# Reading an antibody interface on Flagella cluster protein, one substitution at a time

Target, Flagella cluster protein: METLGDGDGPIDVHDYRHGLKLLKETRETSHWANKRGYACPACGKPFEQLFISEKTDNTFTPSSVTPFCIRHEPDRILMFRH

Starting antibody, heavy and light variable domains: VH: QVQLVQSGAEVKKPGSSVKVSCKASGYTFTSYEMHWVRQAPGQGLEWIGYIYAGHGYTEYNQKFKDKATITADESTNTAYMELSSLRSEDTAVYYCARESYFDSYWGQGTLVTVSS VL: DIQMTQSPSTLSASVGDRVTITCSASSSVIGVHWYQQKPGKAPKLLIYTTDNLASGVPARFSGSGSGTEFTLTISSLQPDDFATYYCHQDFTPRSTFGQGTKVEVK

Modelled complex:
């Protein structure tokens, strides 16, 4: 099982483009499906969807008790929904 | 003005092979998957596989993994699909298609006829 | 791999009818795409990711569903709409088409 990312550096999603499907994109955000079952870099479990945001403020309304992981990079956040 | 232009129709004998080309223009060839889909006469659409030209990564429908070989040439913006060991049931129109999350562009189709 | 099953296989309808086509997935998918195909032509994308109208597609086409059950609806069938319709998913590594639904003149 391959982990998304290669260590401590920012994740370049284009390196994983063949295993991720873009679902929606705006100027500052993108939503991705995990086609290949990459492992989350934070918890090691496969994630369902990946949200990436360059916005300062982000609001999430959970609809379930399913956990999610957040990775904070210098210029953006990555949220892994499981 | 995305355009996919496929090679012409082929008539082949059983046991032979064929290589169909799909020349792309109007977009960055290495940034999108190129898919191959077949349609036998009177039948539905059947996904064969794709190539992501940027990495050379391929994925195949398991039914076709020993039948089809998908390649791409970045210097000519052309994708290829080779079918081996042709049988009469391989007679079909073969399409290439470039996918994104919100649009889809298809070639004109290539009829491959395998005569018995 | 995810299997996509459409219903009905063939549908006879008249201009002005409301037409509904269903697509069932063998396990939950994020969404489906809908294509229209006329004889001798390549498929044309109508709806992407369940309910998003593709560019240039008339508003009489709509999609809905979630999980394993999805529908394509044509609110008032027009002469141009007699065609075969396919559902499709590409949210897993190996993509899958439904077997198709032919909409023909009653």
């Amino acid at each position: 099982m391959e982990t998304l990312g290669d260590g401590d550096g920012p994740i370049d999603v284009h390196d994983y483009r063949h295993g991720l499907k873009l679902l929606k994109e705006t100027r500052e955000t993108s939503h991705w499906a995990n086609k290949r079952g990459y492992a989350c870099p934070a918890c090691g479990k496969p994630f369902e969807q990946l949200f990436i945001s360059e916005k300062t403020d982000n609001t999430f309304t959970p609809s379930s008790v399913t956990p999610f992981c957040i990775r904070h990079e210098p210029d953006r956040i990555l949220m892994f929904r499981h | 003005q995305v355009q996919l232009v496929q090679s012409g129709a082929e008539v082949k004998k059983p046991g032979s092979s064929v290589k169909v080309s799909c020349k792309a223009s109007g977009y960055t060839f290495t940034s999108y998957e190129m898919h191959w889909v077949r349609q036998a006469p009177g039948q539905g659409l059947e996904w064969i596989g794709y190539i992501y030209a940027g990495h050379g990564y391929t994925e195949y429908n398991q039914k076709f993994k020993d039948k089809a070989t998908i390649t791409a040439d970045e210097s000519t913006n052309t994708a290829y699909m080779e079918l081996s060991s042709l049988r009469s049931e391989d007679t079909a129109v073969y399409y290439c298609a470039r996918e994104s999350y919100f649009d889809s562009y298809w070639g004109q189709g290539t009829l491959v006829t395998v005569s018995s | 791999d995810i299997q996509m099953t459409q219903s009905p296989s063939t549908l006879s309808a008249s201009v002005g009818d409301r037409v509904t086509i269903t697509c069932s997935a063998s396990s939950s998918v994020i969404g489906v795409h809908w294509y229209q195909q006329k004889p001798g032509k390549a498929p044309k994308l109508l709806i992407y990711t369940t309910d998003n109208l593709a560019s240039g597609v008339p508003a009489r086409f709509s999609g809905s569903g979630s999980g394993t059950e999805f529908t394509l609806t044509i609110s008032s069938l027009q002469p141009d709409d007699f065609a075969t319709y396919y559902c499709h998913q590409d949210f897993t590594p190996r993509s899958t088409f439904g077997q198709g639904t032919k909409v023909e003149v009653k």

Every structure and every outcome below comes from computation, not from a binding experiment. Residues are numbered sequentially along each chain.

## CDR-H2 beside His14, Asp15 and His18

The first variant makes two substitutions in CDR-H2, heavy p.Tyr50Trp and heavy p.His55Lys. What happens when one position gets a larger aromatic ring and the other a longer, charged side chain?

Result: the pair is predicted to be strongly advantageous, and it becomes the best design so far. Heavy Tyr50 hydrogen-bonds to the backbone of target His18; Trp50 packs against His18 instead. Heavy His55 hydrogen-bonds to His14 and His18 and packs on Asp15, whereas Lys55 packs on His14 and Asp15 and forms a salt bridge with Asp15. A likely reason is that lysine's positive charge suits the acidic Asp15, though the two substitutions aren't separated.

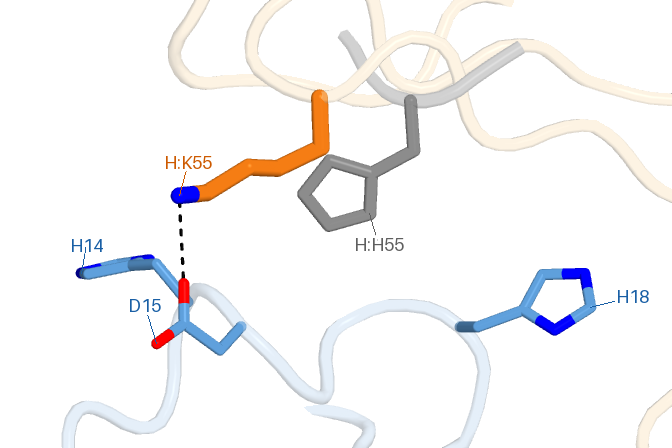
Close-up of heavy p.His55Lys with target His14, Asp15 and His18; the old side chain is gray, the new one orange and the target's residues blue. Only one of the repeated predictions is pictured each time, with dashes for its possible hydrogen bonds; the text counts only contacts that most of the models share.

Next come heavy p.Ala53Leu and heavy p.Tyr57Leu in CDR-H2, with light p.Val29Ile in CDR-L1. Does Tyr57, which touches the target, need its ring and hydroxyl?

Result: the trio is predicted to be tolerated, with no real change, so the best design so far stays as it was. Heavy Tyr57 hydrogen-bonds to the backbone of Asp15 and packs on Asp15, Arg17 and His18; Leu57 keeps only the packing on His18. Positions 53 and 29 have no steady target contact before or after. Elsewhere, heavy Glu33 gains a salt bridge with Arg17 and Lys55 one with Asp12, which may offset what Tyr57 gives up.

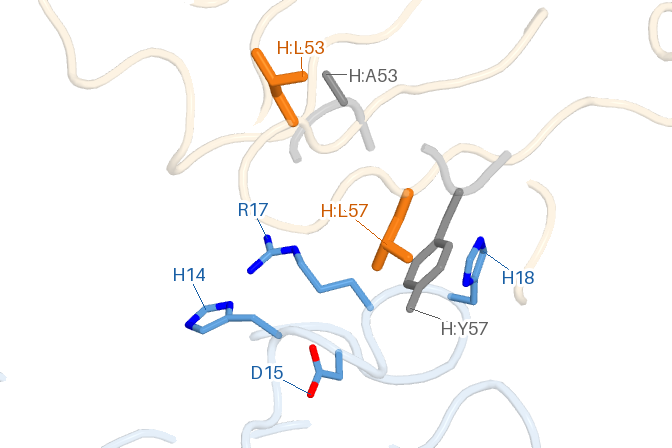
Close-up of heavy p.Tyr57Leu and heavy p.Ala53Leu with target His14, Asp15, Arg17 and His18.

## CDR-H1, CDR-H3 and the light chain around Arg17 and Lys21

Heavy Ser31, in CDR-H1, grazes target Arg17. Heavy Ser100, in CDR-H3, has no steady contact. What do heavy p.Ser31Asp and heavy p.Ser100Gly do together?

Result: they are predicted to be strongly damaging, and the variant is dropped. Yet Asp31 forms a salt bridge with Arg17, and Gly100 lightly touches Lys21. The one listed loss is a hydrogen bond from the backbone of heavy Thr58 to His18. These contacts don't account for so large a drop.

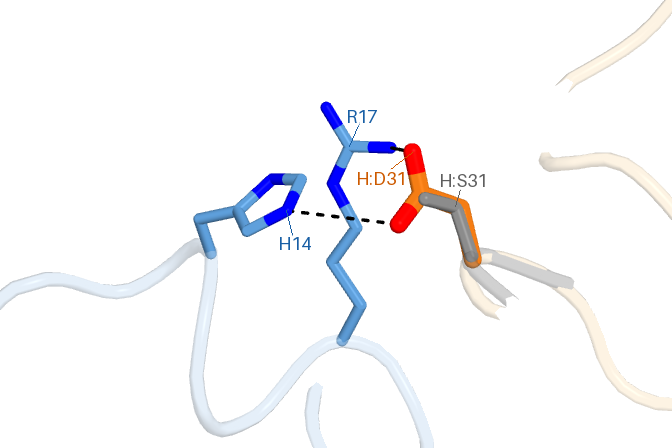
Close-up of heavy p.Ser31Asp with target His14 and Arg17, the old binder laid onto the new pose.

Now heavy p.Ser31Gly is paired with light p.Asp90Asn in CDR-L3. Light Asp90 packs on target Lys21 and forms a salt bridge with it. Can a neutral side chain of similar size stand in?

Result: the pair is predicted to be strongly damaging, and the best design so far is unchanged. The model can't place this variant's interface reliably, so there are no new contacts to compare. One plausible factor is that asparagine, having no charge, can't keep the salt bridge with Lys21, but the glycine may also contribute.

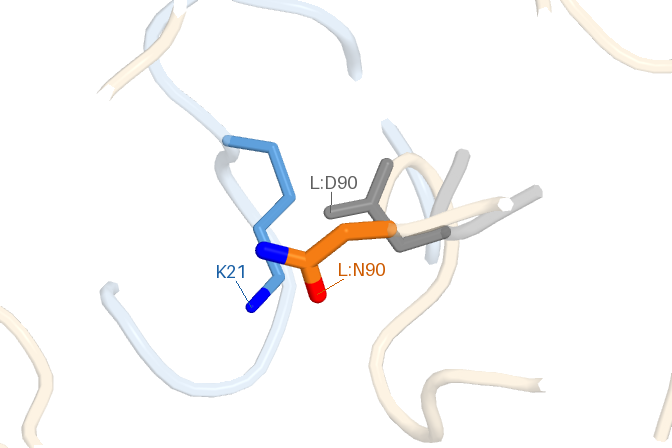
Close-up of light p.Asp90Asn with target Lys21.

Three heavy-chain substitutions follow: p.Trp50Tyr in CDR-H2, with p.Ser100Gly and p.Tyr101Phe in CDR-H3. How much rests on the Trp50 ring and the Tyr101 hydroxyl?

Result: the combination is predicted to be strongly damaging and isn't kept. Trp50 packs on His18, while Tyr50 only brushes Arg17, His18 and Lys35. Tyr101 packs on Leu22, Leu23, Lys24 and Glu25 and hydrogen-bonds to the backbone of Glu25; Phe101 packs on Leu22 alone. Phenylalanine has no hydroxyl for that hydrogen bond, a probable part of the loss. New salt bridges from heavy Glu33 to Lys35 and heavy Glu99 to Arg17 don't rescue the prediction.

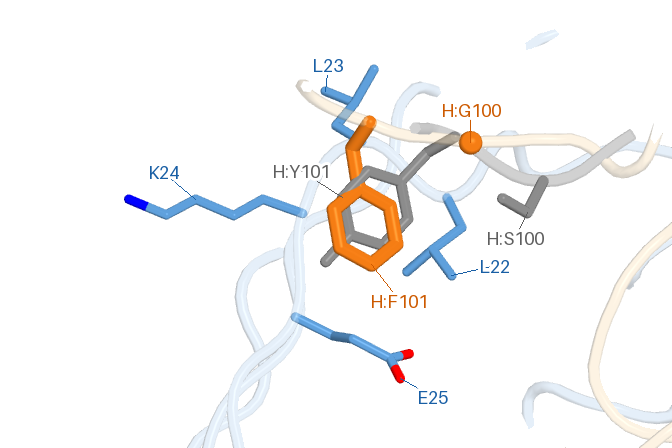
Close-up of heavy p.Tyr101Phe and heavy p.Ser100Gly with target Leu22, Leu23, Lys24 and Glu25.

The next variant joins heavy p.Phe102Ser in CDR-H3 to light p.Ile30Leu in CDR-L1 and light p.Arg94His in CDR-L3. Only Ile30 touches the target, and only lightly, at Ala33 and Gln49. Can such peripheral substitutions matter?

Result: the trio is predicted to be advantageous, and it becomes the best design so far. Leu30 packs on target Leu23, a greasy-on-greasy match that may help. Positions 102 and 94 still have no steady contact. Heavy Glu33 also gains a salt bridge with Arg17, and heavy Lys55 adds one with Asp12. Which substitution deserves the credit is unresolved.

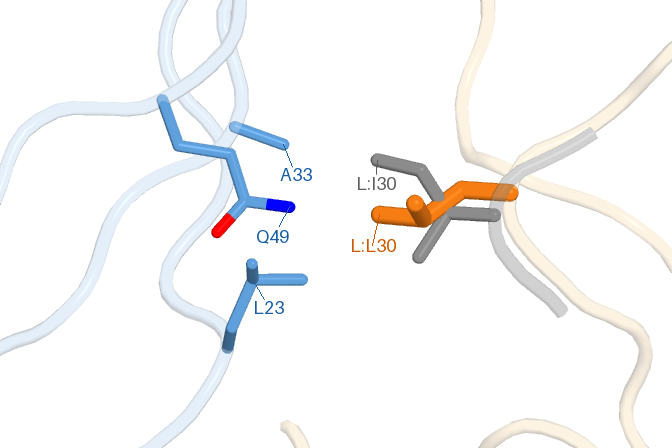
Close-up of light p.Ile30Leu with target Leu23, Ala33 and Gln49.

## CDR-H2 and its neighbours

Back in CDR-H2, the substitutions are heavy p.Ala53Leu, p.Lys55His and p.Thr58Ile. Lys55 now has salt bridges with both Asp12 and Asp15. Would histidine do the same job?

Result: the set is predicted to be damaging, and the best design so far stands. His55 hydrogen-bonds to the backbone of His14 and packs on His14 and Asp15, but both salt bridges are gone. Losing lysine's dependable positive charge beside two acids is a reasonable explanation. Ile58 also lacks the backbone hydrogen bond that Thr58 makes to His18, so the blame may be shared.

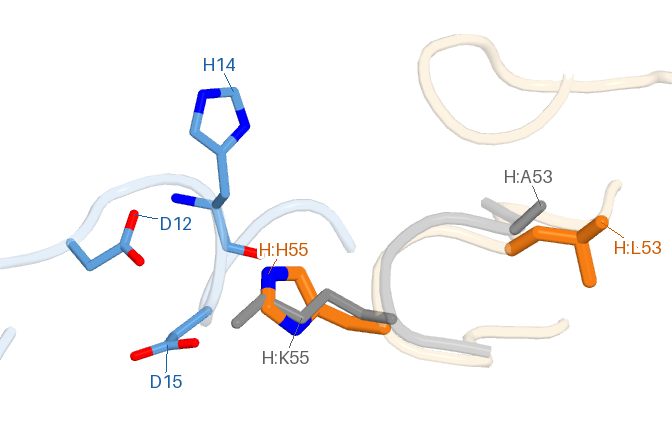
Close-up of heavy p.Lys55His and heavy p.Ala53Leu with target Asp12, His14 and Asp15.

Heavy p.Tyr57Leu returns, this time with heavy p.Gly54Glu, also in CDR-H2. Does the change of company alter the answer?

Result: the pair is predicted to be tolerated, about level with the best design so far, which is retained. Leu57 packs on Asp15 and His18, giving up Tyr57's hydrogen bond to the Asp15 backbone and its contact with Arg17. Glu54 finds no steady contact. Heavy Glu59 gains a hydrogen bond to His18, which may compensate.

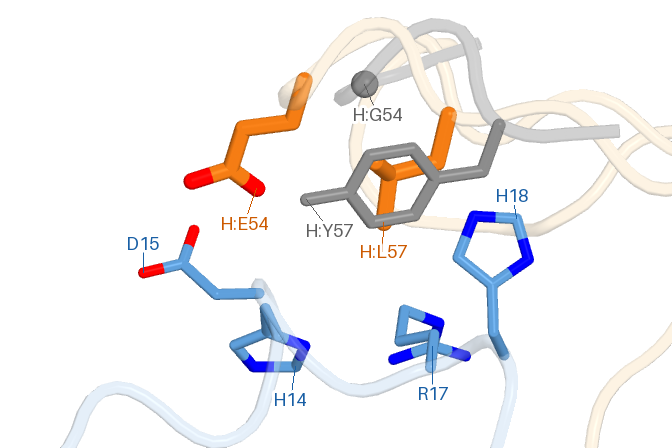
Close-up of heavy p.Tyr57Leu and heavy p.Gly54Glu with target His14, Asp15, Arg17 and His18.

What if heavy p.Tyr57Leu is combined with light p.Asp90Tyr, which trades the acid facing Lys21 for an aromatic ring?

Result: this variant is predicted to be strongly damaging and goes no further. Leu57 packs on His18 only. Tyr90 still packs on Lys21 but has no carboxylate for the salt bridge. Heavy Glu33 picks up a salt bridge with Lys21, yet light Phe91 loses its packing there and light Pro93 shifts from Arg36 to His18. Since p.Tyr57Leu is tolerated in two other combinations, suspicion falls on position 90.

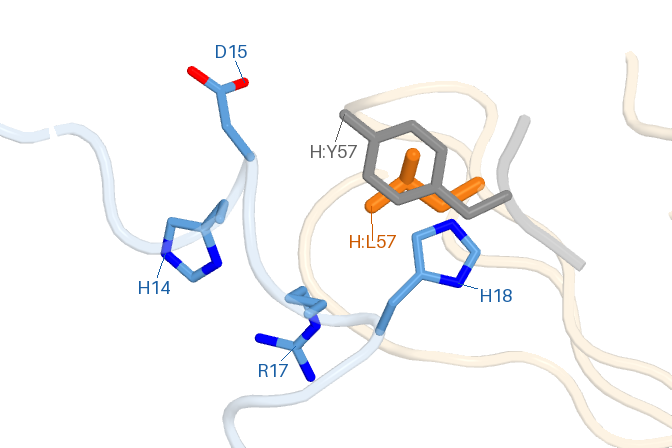
Close-up of heavy p.Tyr57Leu with target His14, Asp15, Arg17 and His18.

Four substitutions now arrive together: heavy p.Tyr57Leu and p.Thr58Val in CDR-H2, heavy p.Tyr101Pro in CDR-H3 and light p.Val29Ile in CDR-L1. Can proline replace a tyrosine that touches four target residues?

Result: the group is predicted to be advantageous, and it becomes the best design so far. Pro101 still packs on Leu22, Leu23 and Lys24, while heavy Tyr32 takes over at Glu25 with a hydrogen bond and packing. Leu57 packs on Asp15 and His18, and Glu59 hydrogen-bonds to His18. On the debit side, Val58 merely grazes His18, and light Leu30 loses its packing on Leu23. The new polar contacts may outweigh these losses, but no single substitution can be credited.

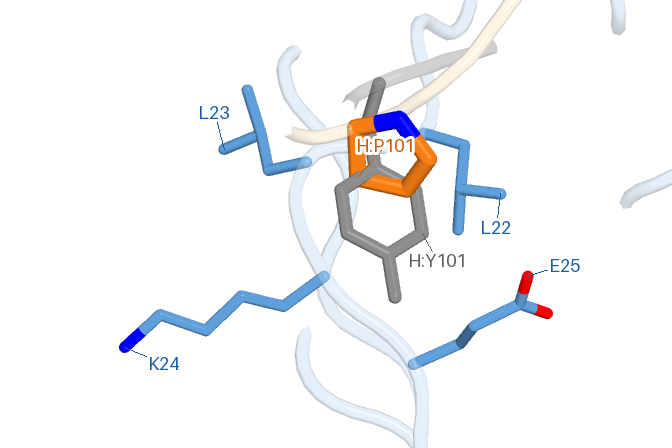
Close-up of heavy p.Tyr101Pro with target Leu22, Leu23, Lys24 and Glu25.

## CDR-L3 at Lys21 and Lys35, with the heavy loops

Light p.Asp90Gly, p.Phe91Ile and p.Pro93Gly alter three contact positions of CDR-L3, and heavy p.Leu57Lys joins them. How far can this loop be changed?

Result: the variant is predicted to be strongly damaging, so the best design so far remains. No trustworthy pose emerges. In the parent, Asp90 pairs with Lys21, Phe91 packs on Lys21, Pro93 packs on Lys35 and Arg36, and heavy Leu57 packs on Asp15 and His18. Glycine has neither charge nor side-chain bulk, which may explain part of the loss.

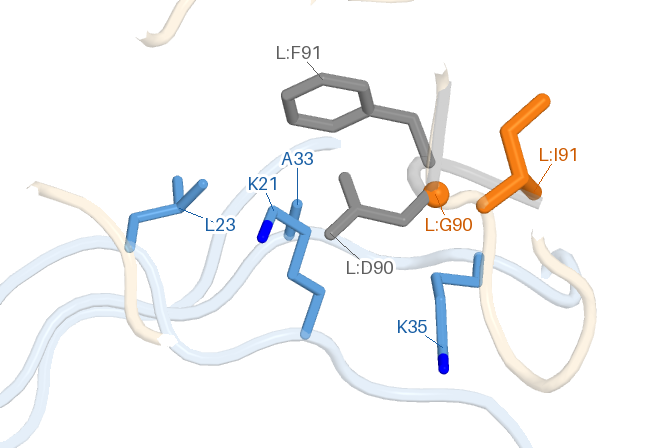
Close-up of light p.Phe91Ile and light p.Asp90Gly with target Lys21, Leu23, Ala33 and Lys35, the variant laid onto the earlier design's pose.

A gentler-looking set is heavy p.Tyr32Phe in CDR-H1, heavy p.Leu57Met in CDR-H2, heavy p.Pro101Leu in CDR-H3 and light p.Phe91Met in CDR-L3. Are near neighbours in chemistry good enough?

Result: together they are predicted to be damaging, and they are set aside. Met57 and Leu101 hold or extend their predecessors' packing. Phe32, however, loses both the hydrogen bond and the packing at Glu25, in keeping with its missing hydroxyl, and light Met91 moves from Lys21 to Leu23.

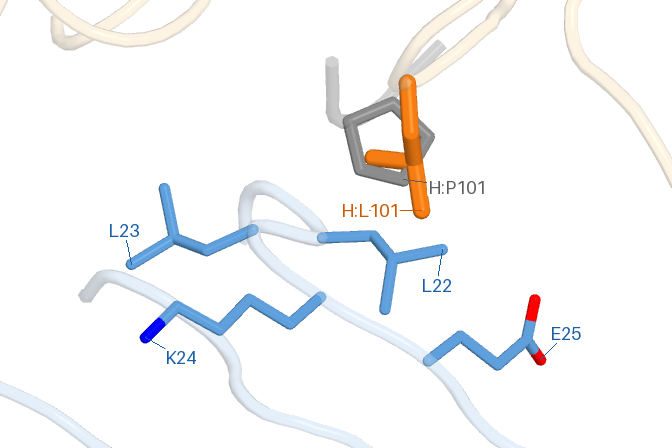
Close-up of heavy p.Pro101Leu with target Leu22, Leu23, Lys24 and Glu25.

## Heavy CDR-H1 and CDR-H2 near Arg17, His18 and Glu25

Heavy p.Trp50Tyr is tried with heavy p.Val58Ile. Trp50 now packs on both Arg17 and His18. Is a smaller aromatic ring sufficient?

Result: the pair is predicted to be strongly damaging and isn't adopted. Tyr50 only skims Arg17 and His18, and Ile58 loses Val58's faint touch on His18. Leu57 gains packing on Arg17, but the smaller ring at position 50 probably covers too little.

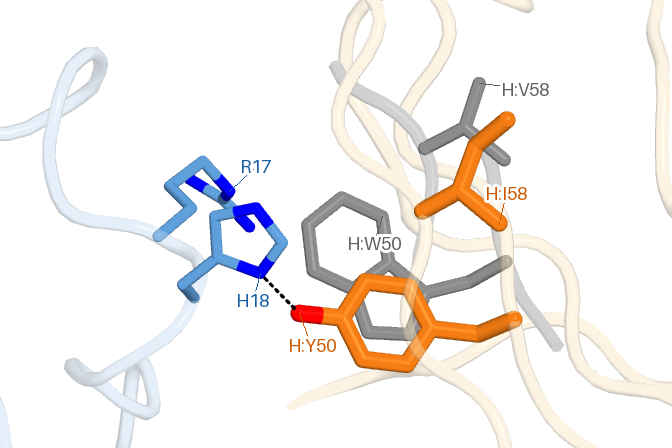
Close-up of heavy p.Trp50Tyr and heavy p.Val58Ile with target Arg17 and His18.

Next, heavy p.Ser31Asp and p.Tyr32Lys in CDR-H1 are joined by light p.His33Asp in CDR-L1. Can lysine take over from Tyr32 at Glu25?

Result: the trio is predicted to be tolerated, and the best design so far is kept. Lys32 replaces Tyr32's hydrogen bond and packing with a salt bridge to Glu25, a sensible pairing of opposite charges. Asp31 touches Arg17 as lightly as Ser31 does, and Asp33 loses a faint contact with Lys21. Light Asp90 also gains a salt bridge with Lys35.

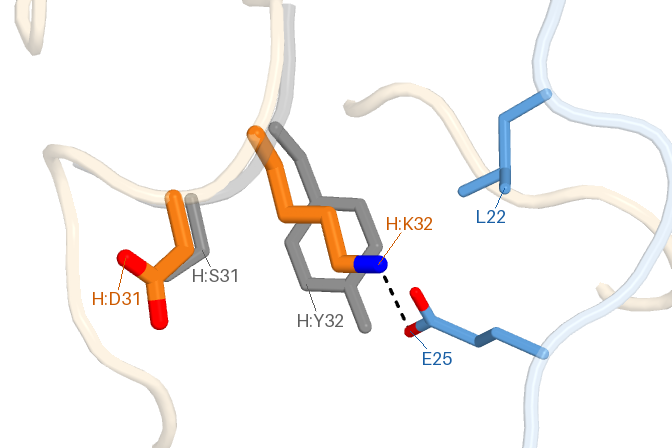
Close-up of heavy p.Tyr32Lys and heavy p.Ser31Asp with target Leu22 and Glu25.

Heavy p.Ser31Gly, p.Trp50Tyr and p.Leu57Tyr come next. Does restoring Tyr57 make up for a smaller residue 50?

Result: the set is predicted to be strongly damaging, and nothing is carried forward. Tyr57 recovers its hydrogen bond to the Asp15 backbone and packs on Asp15, Arg17 and His18, and the backbone of Gly31 hydrogen-bonds to Arg17. Tyr50, though, merely touches Arg17, His18 and Lys35. Its reduced packing is the likeliest weakness.

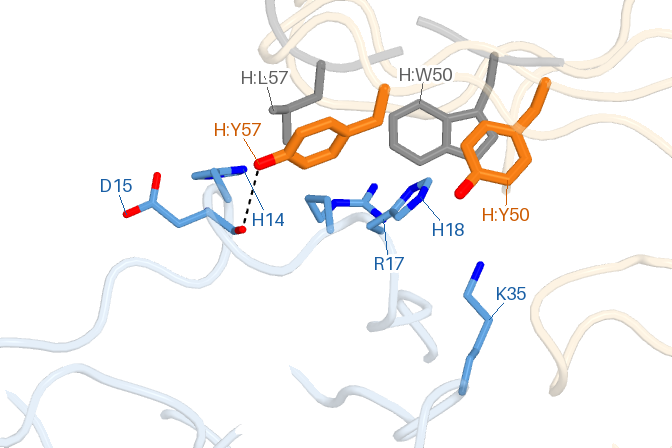
Close-up of heavy p.Leu57Tyr and heavy p.Trp50Tyr with target His14, Asp15, Arg17, His18 and Lys35.

What if heavy p.Trp50Tyr is accompanied only by light p.Asn52Glu, in CDR-L2, where neither residue steadily contacts the target?

Result: the pair is predicted to be strongly damaging, leaving the best design so far in place. Tyr50 hydrogen-bonds to the backbone of Arg17 but loses Trp50's packing on Arg17 and His18. Tyr32's packing on Glu25 and Glu99's salt bridge with Arg17 disappear too. With so quiet a partner, the tyrosine is the stronger suspect.

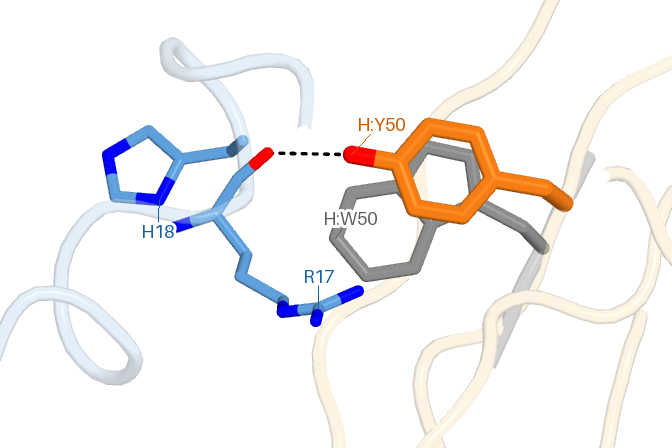
Close-up of heavy p.Trp50Tyr with target Arg17 and His18.

The next variant combines heavy p.Trp50Tyr and p.Tyr52Glu with light p.Thr92Tyr and p.Pro93Glu. Tyr52 hydrogen-bonds to His14 and packs on His14 and Arg17. Could acids help near so many basic residues?

Result: the combination is predicted to be strongly damaging, and it is rejected. The model finds no dependable pose, so the fate of each contact is unknown. Glutamate does lack the aromatic ring that Tyr52 packs with, but four substitutions at once leave the cause open.

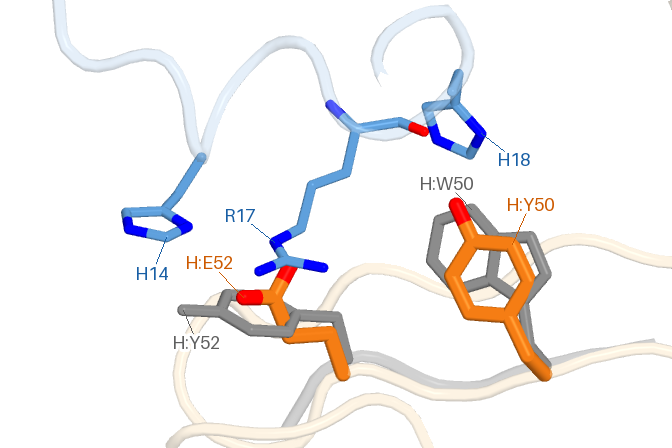
Close-up of heavy p.Tyr52Glu and heavy p.Trp50Tyr with target His14, Arg17 and His18, the variant laid onto the earlier design's pose.

The overall best is therefore the variant that brought in heavy Leu57, Val58 and Pro101 with light Ile29, predicted to be far stronger than the starting antibody.

Final antibody, heavy and light variable domains: VH: QVQLVQSGAEVKKPGSSVKVSCKASGYTFTSYEMHWVRQAPGQGLEWIGWIYAGKGLVEYNQKFKDKATITADESTNTAYMELSSLRSEDTAVYYCARESPSDSYWGQGTLVTVSS VL: DIQMTQSPSTLSASVGDRVTITCSASSSILGVHWYQQKPGKAPKLLIYTTDNLASGVPARFSGSGSGTEFTLTISSLQPDDFATYYCHQDFTPHSTFGQGTKVEVK

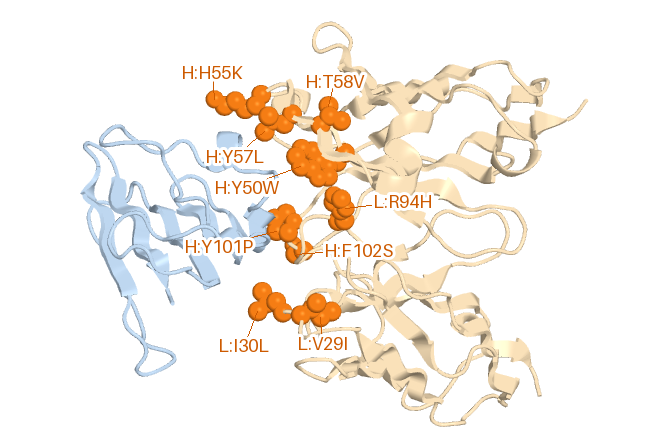
The whole final complex, with the target pale blue, the binder pale orange and the side chains that differ from the start shown as orange spheres.

## What this target wants from a binder

The predictions favor a large aromatic at heavy 50, where tryptophan packs on Arg17 and His18. Every return to tyrosine is strongly damaging, though always in company. Heavy 55 appears to want lysine, facing Asp12 and Asp15.

Light 90 seems to need aspartate for Lys21: asparagine, tyrosine and glycine all appear in strongly damaging variants, again never alone. Beside it, Phe91 and Pro93 are best left in place, although their separate contributions are untested. The same caution covers heavy Tyr52 at His14 and Arg17.

Some positions are more flexible. Heavy 57 accepts tyrosine or leucine, and heavy 32 can serve Glu25 with tyrosine or lysine, while phenylalanine loses that contact. At heavy 101, proline keeps the packing on Leu22, Leu23 and Lys24. Heavy Glu33, Glu59 and Glu99 answer the target's basic residues and are worth preserving.

What to avoid, on these predictions, is shrinking heavy Trp50 or removing the charge at light 90. Heavy p.Ser100Gly also deserves caution, since both variants carrying it are strongly damaging, for reasons the contacts don't reveal. Nor does a new salt bridge or hydrogen bond guarantee a gain: several damaging variants acquire one while losing something else.